# Point mutations in a minibinder against a Fibrobacter Cro/C1-type HTH protein

## The starting design

The starting design is a 71-residue helical minibinder that lies against a mostly helical surface of its target, a Cro/C1-type HTH DNA-binding domain-containing protein from Fibrobacter. All structures and outcomes here are computed predictions, with no experimental confirmation.

Target sequence: MSQILSDTQNIILCSTDSASESIQKFIVARGYGEKVKALSLSTGIPESTFSKIKYNKDYKFEHRTLIALLIDLNVDFSTSMSILQKAGLSLGNSKEHIVYKVLLEKHDSVDIPTANMLLKENHLKELAGHTRDKPNKKRQNISR

Starting binder sequence: MTFKEERERIYLRLARKMVPQFGEYARREIERFEASNPTEEKQEKFNRDLERYEEIFDELSKKLGRPPGRN

Structure prediction before any mutation:
Amino acid sequence: MSQILSDTQNIILCSTDSASESIQKFIVARGYGEKVKALSLSTGIPESTFSKIKYNKDYKFEHRTLIALLIDLNVDFSTSMSILQKAGLSLGNSKEHIVYKVLLEKHDSVDIPTANMLLKENHLKELAGHTRDKPNKKRQNISR
Amino acid sequence: MTFKEERERIYLRLARKMVPQFGEYARREIERFEASNPTEEKQEKFNRDLERYEEIFDELSKKLGRPPGRN
């Protein structure tokens, strides 16, 4: 039987919701609806990925993508850990995962640029590294 | 001081600084770890990881300002 997992942010999550269904509920609750351009710009996640999140409840997140979304959507720590568990991305005790836990604990005090600066200072990969399109076929054949 | 006493001291320091949700999560992780009957080597590593967590938490807190207290 489904159970309400978080009610403190005016969002009702069920134990049967997938990670993507949970994220989509936050996207709607935060007022983004169909226009996720601001999220795409702030996270570096392509807009097409948000369509997959909306329509594919079996969408497979990567750690950095899901952490970026949890931070940018300002999800509380408890709910963030639940969503990570639903995605099969529970956090352990590596340095990288410890930094993720601290960032999620401080979700209301950190934005993506600040999180990435702190990750870089700790010699860790930045979140959601798809910040640009790379049309690398454009001019590579010129050189003769 | 035993490894168990050491991590309890670290946990109590962290619990005074963090939101209650994280404190409850950390306690559950400690309890799960202890239930695994860890070797002394694993206990030492766990405590070092917990101290590293506190260091990173304090470092990031200074750069981000104080986290809001539990209400």

The binder engages the target in two regions. In the first, Val19 in a loop and Gln21, Phe22 and Tyr25 in helix 2 meet the target's Asp76 to Ser78, Met81, Lys101 and Glu105. In the second, helix 3 lays Tyr53, Ile56, Phe57, Leu60 and Leu64 along a largely nonpolar surface that includes the target's Ile98, Val99, Val102 and Leu118. Nearby, binder Ser61 hydrogen-bonds to target Lys106, and binder Lys63 forms a salt bridge with target Glu121.

Each variant adds one mutation to the reference, meaning the best design so far, and is compared with it. The starting design is the first reference.

## Tyr25 to Ala

Changing Tyr25 to Ala in binder helix 2 makes the design far less likely to bind, by the model. The tyrosine rests against the target's Phe77, Met81 and Lys101 and hydrogen-bonds to that lysine. The alanine variant cannot be placed reliably on the target, so its contacts are unknown. A methyl group probably leaves too much of the ring's space empty.

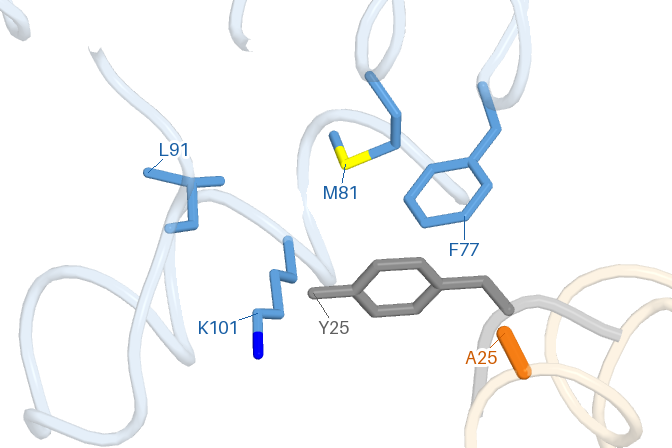
Tyr25 to Ala, with the old side chain in gray, the new one in orange, and target Phe77, Met81, Leu91 and Lys101 in blue. Dashes in these pictures mark polar contacts in a single prediction; the description keeps to bonds found in a majority of the models.

## Ile56 to Glu

With Ile56 to Glu in binder helix 3, predicted affinity falls. Isoleucine contacts the target's Val99, and glutamate reaches both Ile98 and Val99. Neither neighbor can pair with a carboxylate, so the likely cost is drawing a charge out of water onto a nonpolar surface. Ile56 stays.

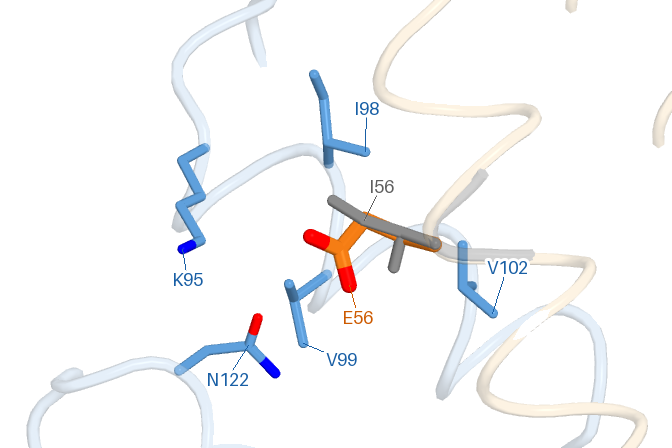
Ile56 to Glu among target Lys95, Ile98, Val99, Val102 and Asn122.

## Val19 to Ser

Val19 to Ser, in the loop before binder helix 2, raises predicted affinity. Valine touches the target's Glu105 and hydrogen-bonds to it through the binder backbone. Serine keeps these interactions and adds a side-chain hydrogen bond, which suggests that a small hydroxyl suits this acidic neighbor better than a hydrocarbon does. Elsewhere, binder Asp49 loses contact with target Asn93. This variant becomes the reference.

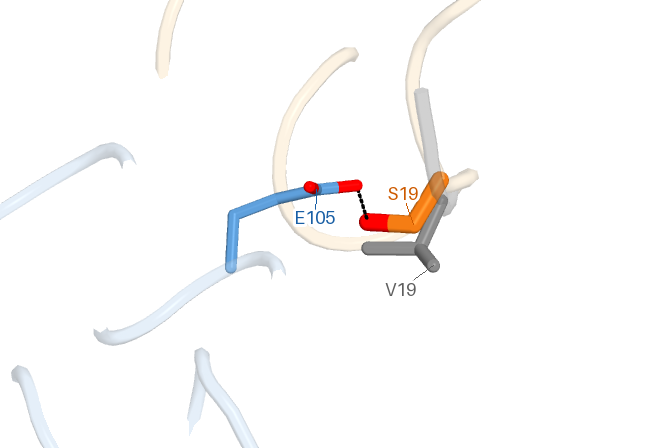
Val19 to Ser beside target Glu105.

## Leu60 to Tyr

Predicted affinity falls when Leu60 in binder helix 3 becomes Tyr. Leucine sits among the target's Val99, Val102 and Leu118. Tyrosine retains these contacts, extends to Leu103 and Lys106, and hydrogen-bonds to Asn122 and the Leu118 backbone. The added contacts do not explain the decline, although the larger, more polar ring may fit this site less comfortably.

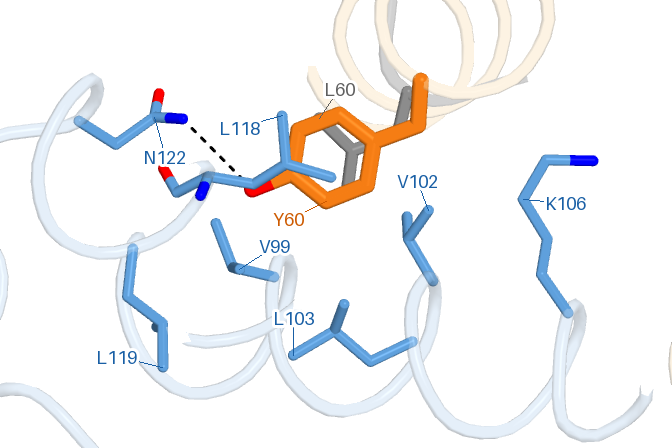
Leu60 to Tyr, with target residues including Val99, Val102, Leu103, Lys106, Leu118 and Asn122.

## Gln21 to Phe

The variant carrying Gln21 to Phe in binder helix 2 is less likely to bind, by the model. Glutamine lies along the target's Asp76, Phe77 and Ser78, hydrogen-bonding to Asp76 and to the backbone of the other two. Phenylalanine contacts only Ser78. Its ring cannot replace the amide's hydrogen bonds, which probably accounts for the loss.

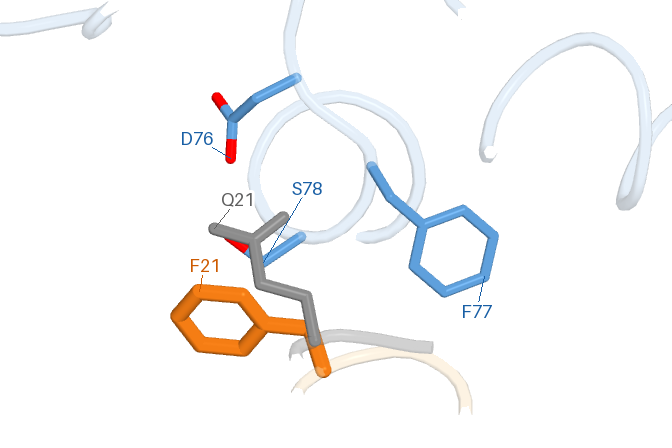
Gln21 to Phe next to target Asp76, Phe77 and Ser78.

## Lys63 to Asn

Lys63 to Asn, near the end of binder helix 3, lowers predicted affinity. Both side chains touch the target's Leu118, but the shorter, neutral asparagine gives up the salt bridge to Glu121. Binder Ser19 also sits less closely against target Glu105. The missing charge pair is the most direct explanation, and Lys63 is retained.

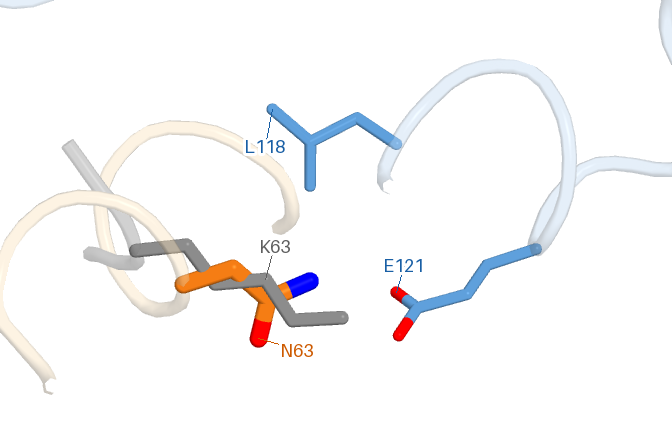
Lys63 to Asn near target Leu118 and Glu121.

## Gln21 to Thr

Predicted affinity also falls with Gln21 to Thr in binder helix 2. Threonine only grazes the target's Phe77 and Ser78 and makes none of glutamine's hydrogen bonds. Elsewhere, binder Tyr25 loses its hydrogen bond to target Lys101, while binder Arg52 gains one to the backbone of target Asn93. Taken with the phenylalanine variant, this suggests that position 21 needs both polarity and reach.

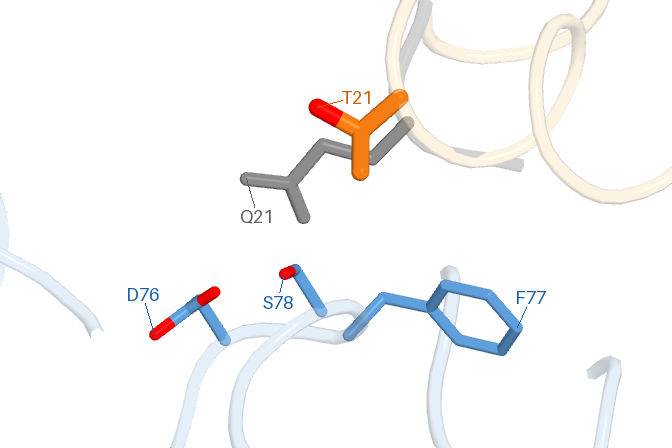
Gln21 to Thr alongside target Asp76, Phe77 and Ser78.

## Asn37 to Gly

Asn37 to Gly, in the loop between binder helices 2 and 3, leaves predicted affinity about the same. Neither residue makes a lasting contact with the target, consistent with a position outside the interface. The reference keeps Asn37.

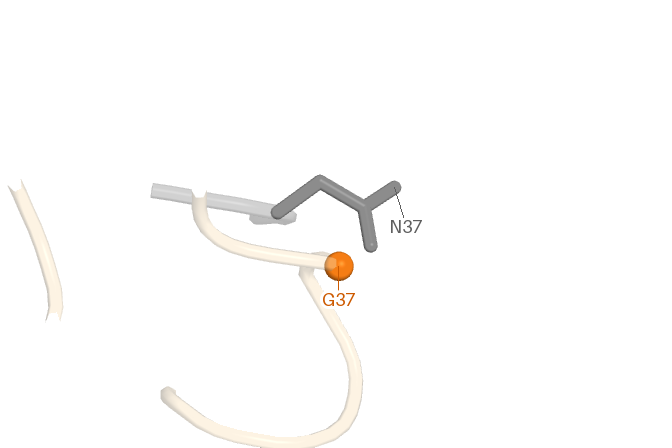
Asn37 to Gly, with no target residue near enough to be drawn.

## Ser19 to Tyr

With Ser19 to Tyr in the binder loop, the design is less likely to bind, by the model. Tyrosine keeps the backbone hydrogen bond to the target's Glu105, but its side chain bonds to target Asp108 instead. Binder Gln21 also loses its packing against target Phe77. The long side chain may carry the hydroxyl past Glu105 and disturb the start of helix 2. Ser19 stays.

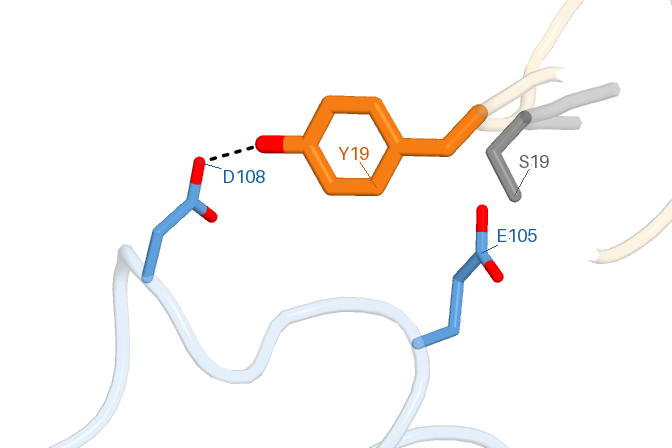
Ser19 to Tyr with target Glu105 and Asp108.

## Arg52 to Leu

Arg52 to Leu in binder helix 3 produces a large rise in predicted affinity. Arginine makes only glancing contact with the target's Lys95 and Ile98, whereas leucine settles against both. Leucine plausibly covers nonpolar surface while removing a positive charge from beside Lys95.

Other contacts shift as well. Binder Asp49 now meets target Ile98, binder Ile56 trades Ile98 for Val102, and binder Glu59 hydrogen-bonds to target Asn122, while binder Ser19 and Gln21 lose some packing. The variant, carrying Ser19 and Leu52, becomes the reference.

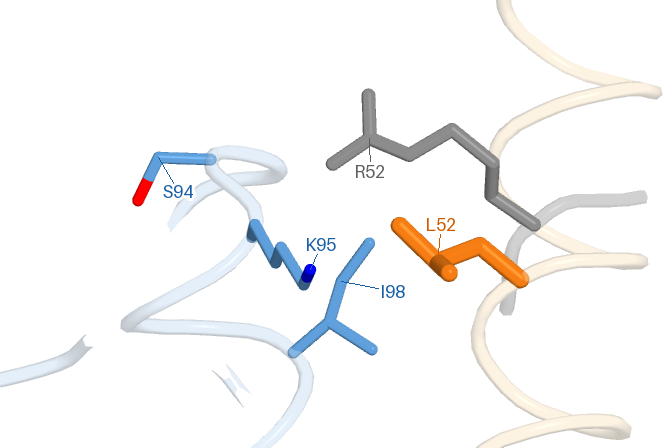
Arg52 to Leu beside target Ser94, Lys95 and Ile98.

## Phe57 to Asn

Changing Phe57 to Asn in binder helix 3 makes the design more likely to bind, by the model. Phenylalanine lies against the target's Val102, Glu105 and Lys106, and asparagine exchanges that packing for a hydrogen bond to Lys106. A small amide may suit this charged edge better than an aromatic ring.

Binder Ser19 and Gln21 also regain their packing against target Glu105 and Phe77, and Gln21 adds a hydrogen bond to Ser78, although binder Tyr53 loses contact with target Val102. Asn57 joins Ser19 and Leu52 in the new reference.

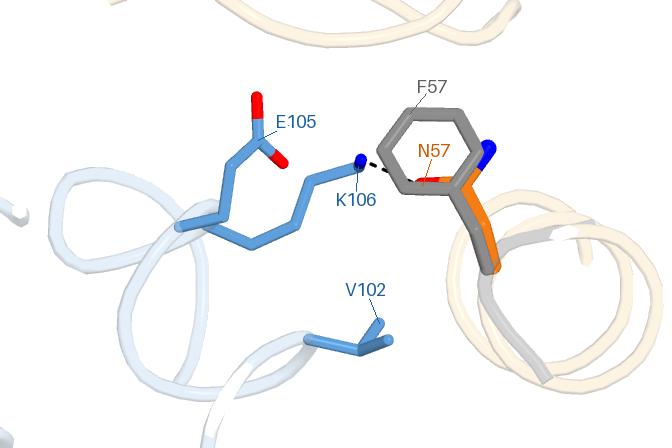
Phe57 to Asn near target Val102, Glu105 and Lys106.

## Glu59 to Arg

Predicted affinity is essentially unchanged by Glu59 to Arg in binder helix 3. Both side chains hydrogen-bond to the target's Asn122, whose amide can act as donor or acceptor. The sign of the charge appears to matter little here, and the mutation is not carried forward.

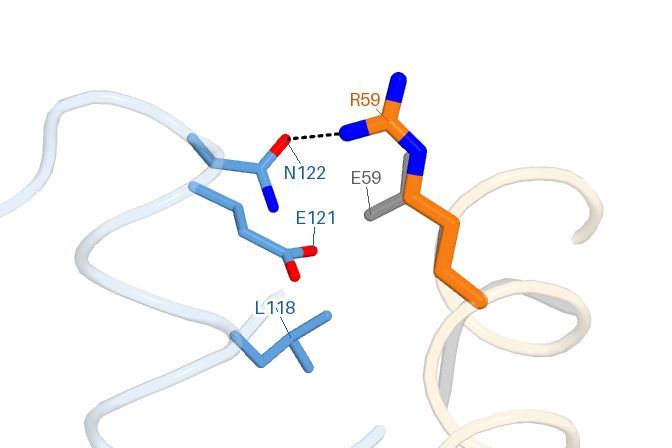
Glu59 to Arg with target Leu118, Glu121 and Asn122.

## Glu59 to Ser

At the same binder position, Glu59 to Ser gives a design about as likely to bind as the reference, by the model. Serine loses the hydrogen bond to the target's Asn122 and only brushes Leu118 and Glu121. Either that bond contributes little, or new contacts elsewhere offset its loss, such as a hydrogen bond from binder Arg66 to target Ser109. Glu59 stays.

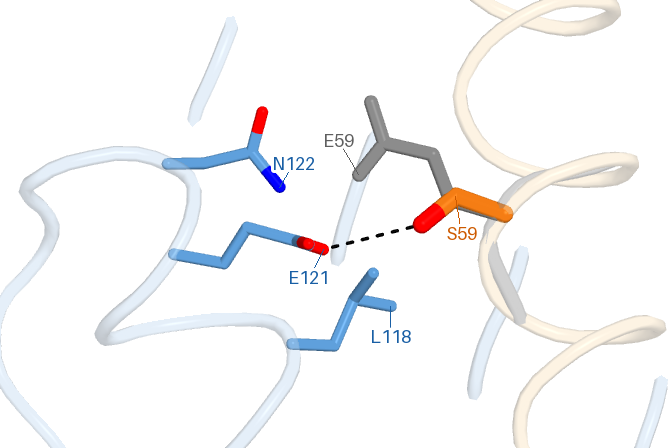
Glu59 to Ser facing target Leu118, Glu121 and Asn122.

## Leu52 to Phe

When Leu52 in binder helix 3 becomes Phe, predicted affinity holds steady. The ring keeps leucine's contacts with the target's Lys95 and Ile98 and also reaches Val99. A salt bridge appears between binder Arg66 and target Asp108, without net benefit. Either nonpolar side chain seems sufficient to cover this patch, and the reference retains Leu52.

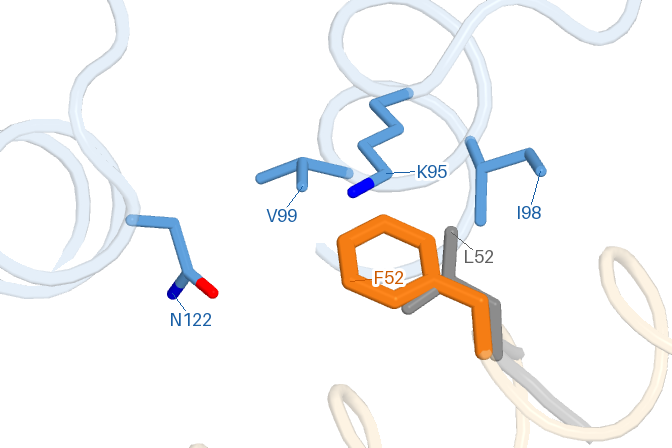
Leu52 to Phe among target Lys95, Ile98, Val99 and Asn122.

## Lys63 to Leu

Lys63 to Leu in binder helix 3 causes a steep fall in predicted affinity. In the reference, lysine runs along the target's Met117 and Leu118 and pairs with Glu121. The variant docks differently, with Leu63 against target Ile98. Since asparagine and leucine both remove the charge and both fare worse, the salt bridge probably helps position this end of the helix. A nonpolar replacement may additionally favor the other placement.

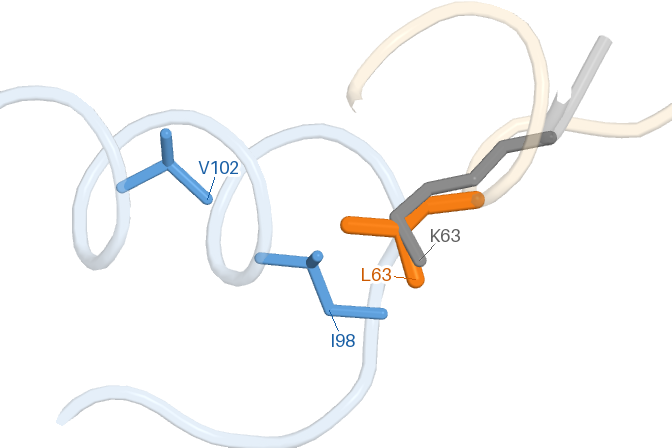
Lys63 to Leu, with the old binder superimposed on the new pose and target Ile98 and Val102 drawn.

## Ser61 to Trp

Ser61 to Trp in binder helix 3 makes no appreciable difference to predicted affinity. In the current reference, serine scarcely reaches the target's Lys106. Tryptophan leans against that lysine, while binder Leu60 loses contact with target Val102. The two changes may cancel, or this position may simply tolerate bulk. Ser61 is kept.

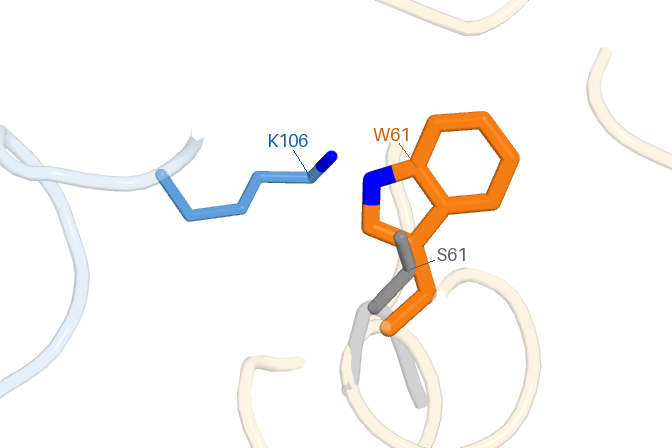
Ser61 to Trp next to target Lys106.

## Ile56 to Val

The variant with Ile56 to Val in binder helix 3 is about equally likely to bind, by the model. Valine preserves the contacts with the target's Val99 and Val102, and binder Tyr53 gains a hydrogen bond to target Asn93. Set beside the earlier glutamate variant, this suggests that nonpolar character matters more here than one extra carbon. The reference is unchanged.

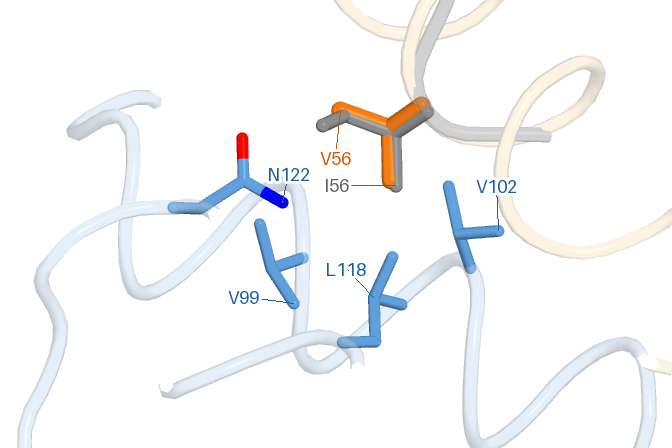
Ile56 to Val with target Val99, Val102, Leu118 and Asn122.

## Asp49 to Gln

With Asp49 to Gln in binder helix 3, predicted affinity stays level. Aspartate touches the target's Ile98. Glutamine does too, and it also meets Asn93 and hydrogen-bonds to its backbone. A bond at the rim of the interface may gain little over bonding to water. Asp49 remains.

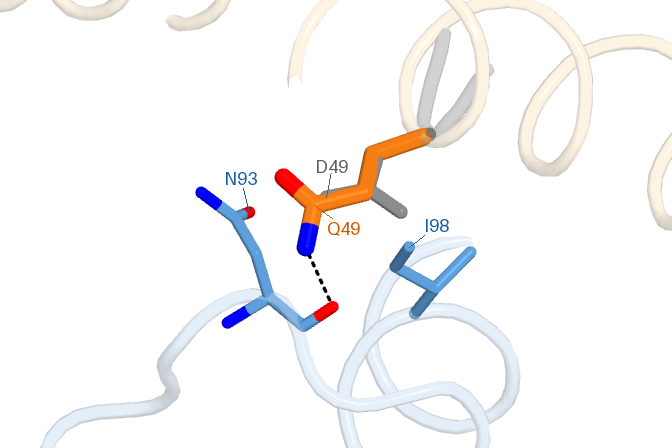
Asp49 to Gln beside target Asn93 and Ile98.

## Val19 to Ser, Arg52 to Leu and Phe57 to Asn together

The best design in the series combines Val19 to Ser, Arg52 to Leu and Phe57 to Asn. By the model, it is far more likely to bind than the starting design, and its interface is predicted with confidence. The largest single step comes from Arg52 to Leu.

Final binder sequence: MTFKEERERIYLRLARKMSPQFGEYARREIERFEASNPTEEKQEKFNRDLELYEEINDELSKKLGRPPGRN

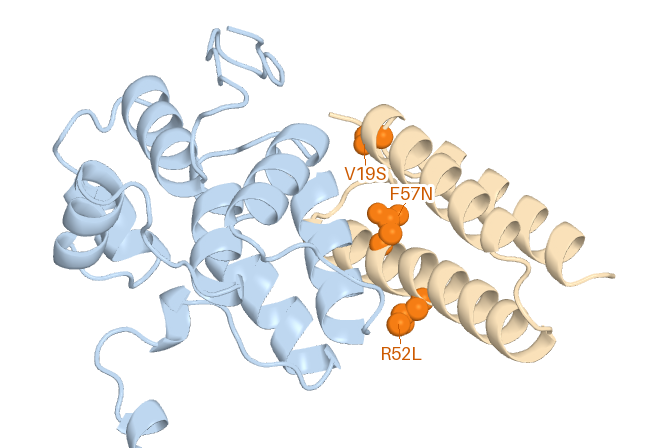
The whole final complex, with the target in pale blue, the binder in pale orange, and binder Ser19, Leu52 and Asn57 as orange spheres.

## What this target wants from a binder

The predictions favor a nonpolar helix face over the target's Ile98, Val99, Val102 and Leu118. On the binder, that means Leu or Phe at position 52, Ile or Val at 56, and Leu at 60. In helix 2, they favor keeping the large Tyr25 ring against the target's Phe77, Met81 and Lys101.

Around these contacts, they favor polar side chains of the length and charge to meet specific partners. Binder Ser19 pairs with target Glu105, Gln21 with the target's Asp76 to Ser78 segment, and Asn57 with target Lys106, while Lys63 supplies a positive charge for target Glu121. Binder positions 37, 49, 59 and 61 tolerate the substitutions tried.

The predictions weigh most heavily against cutting Tyr25 down to alanine or replacing Lys63 with leucine, and against arginine at 52. They also disfavor a neutral amide at 63, an acidic residue at 56, a short side chain at 21, and the aromatic rings examined at 19, 21, 57 and 60. Extra contacts alone do not reliably raise predicted affinity, and the favored side chains are those whose size and polarity match the patch of target they face.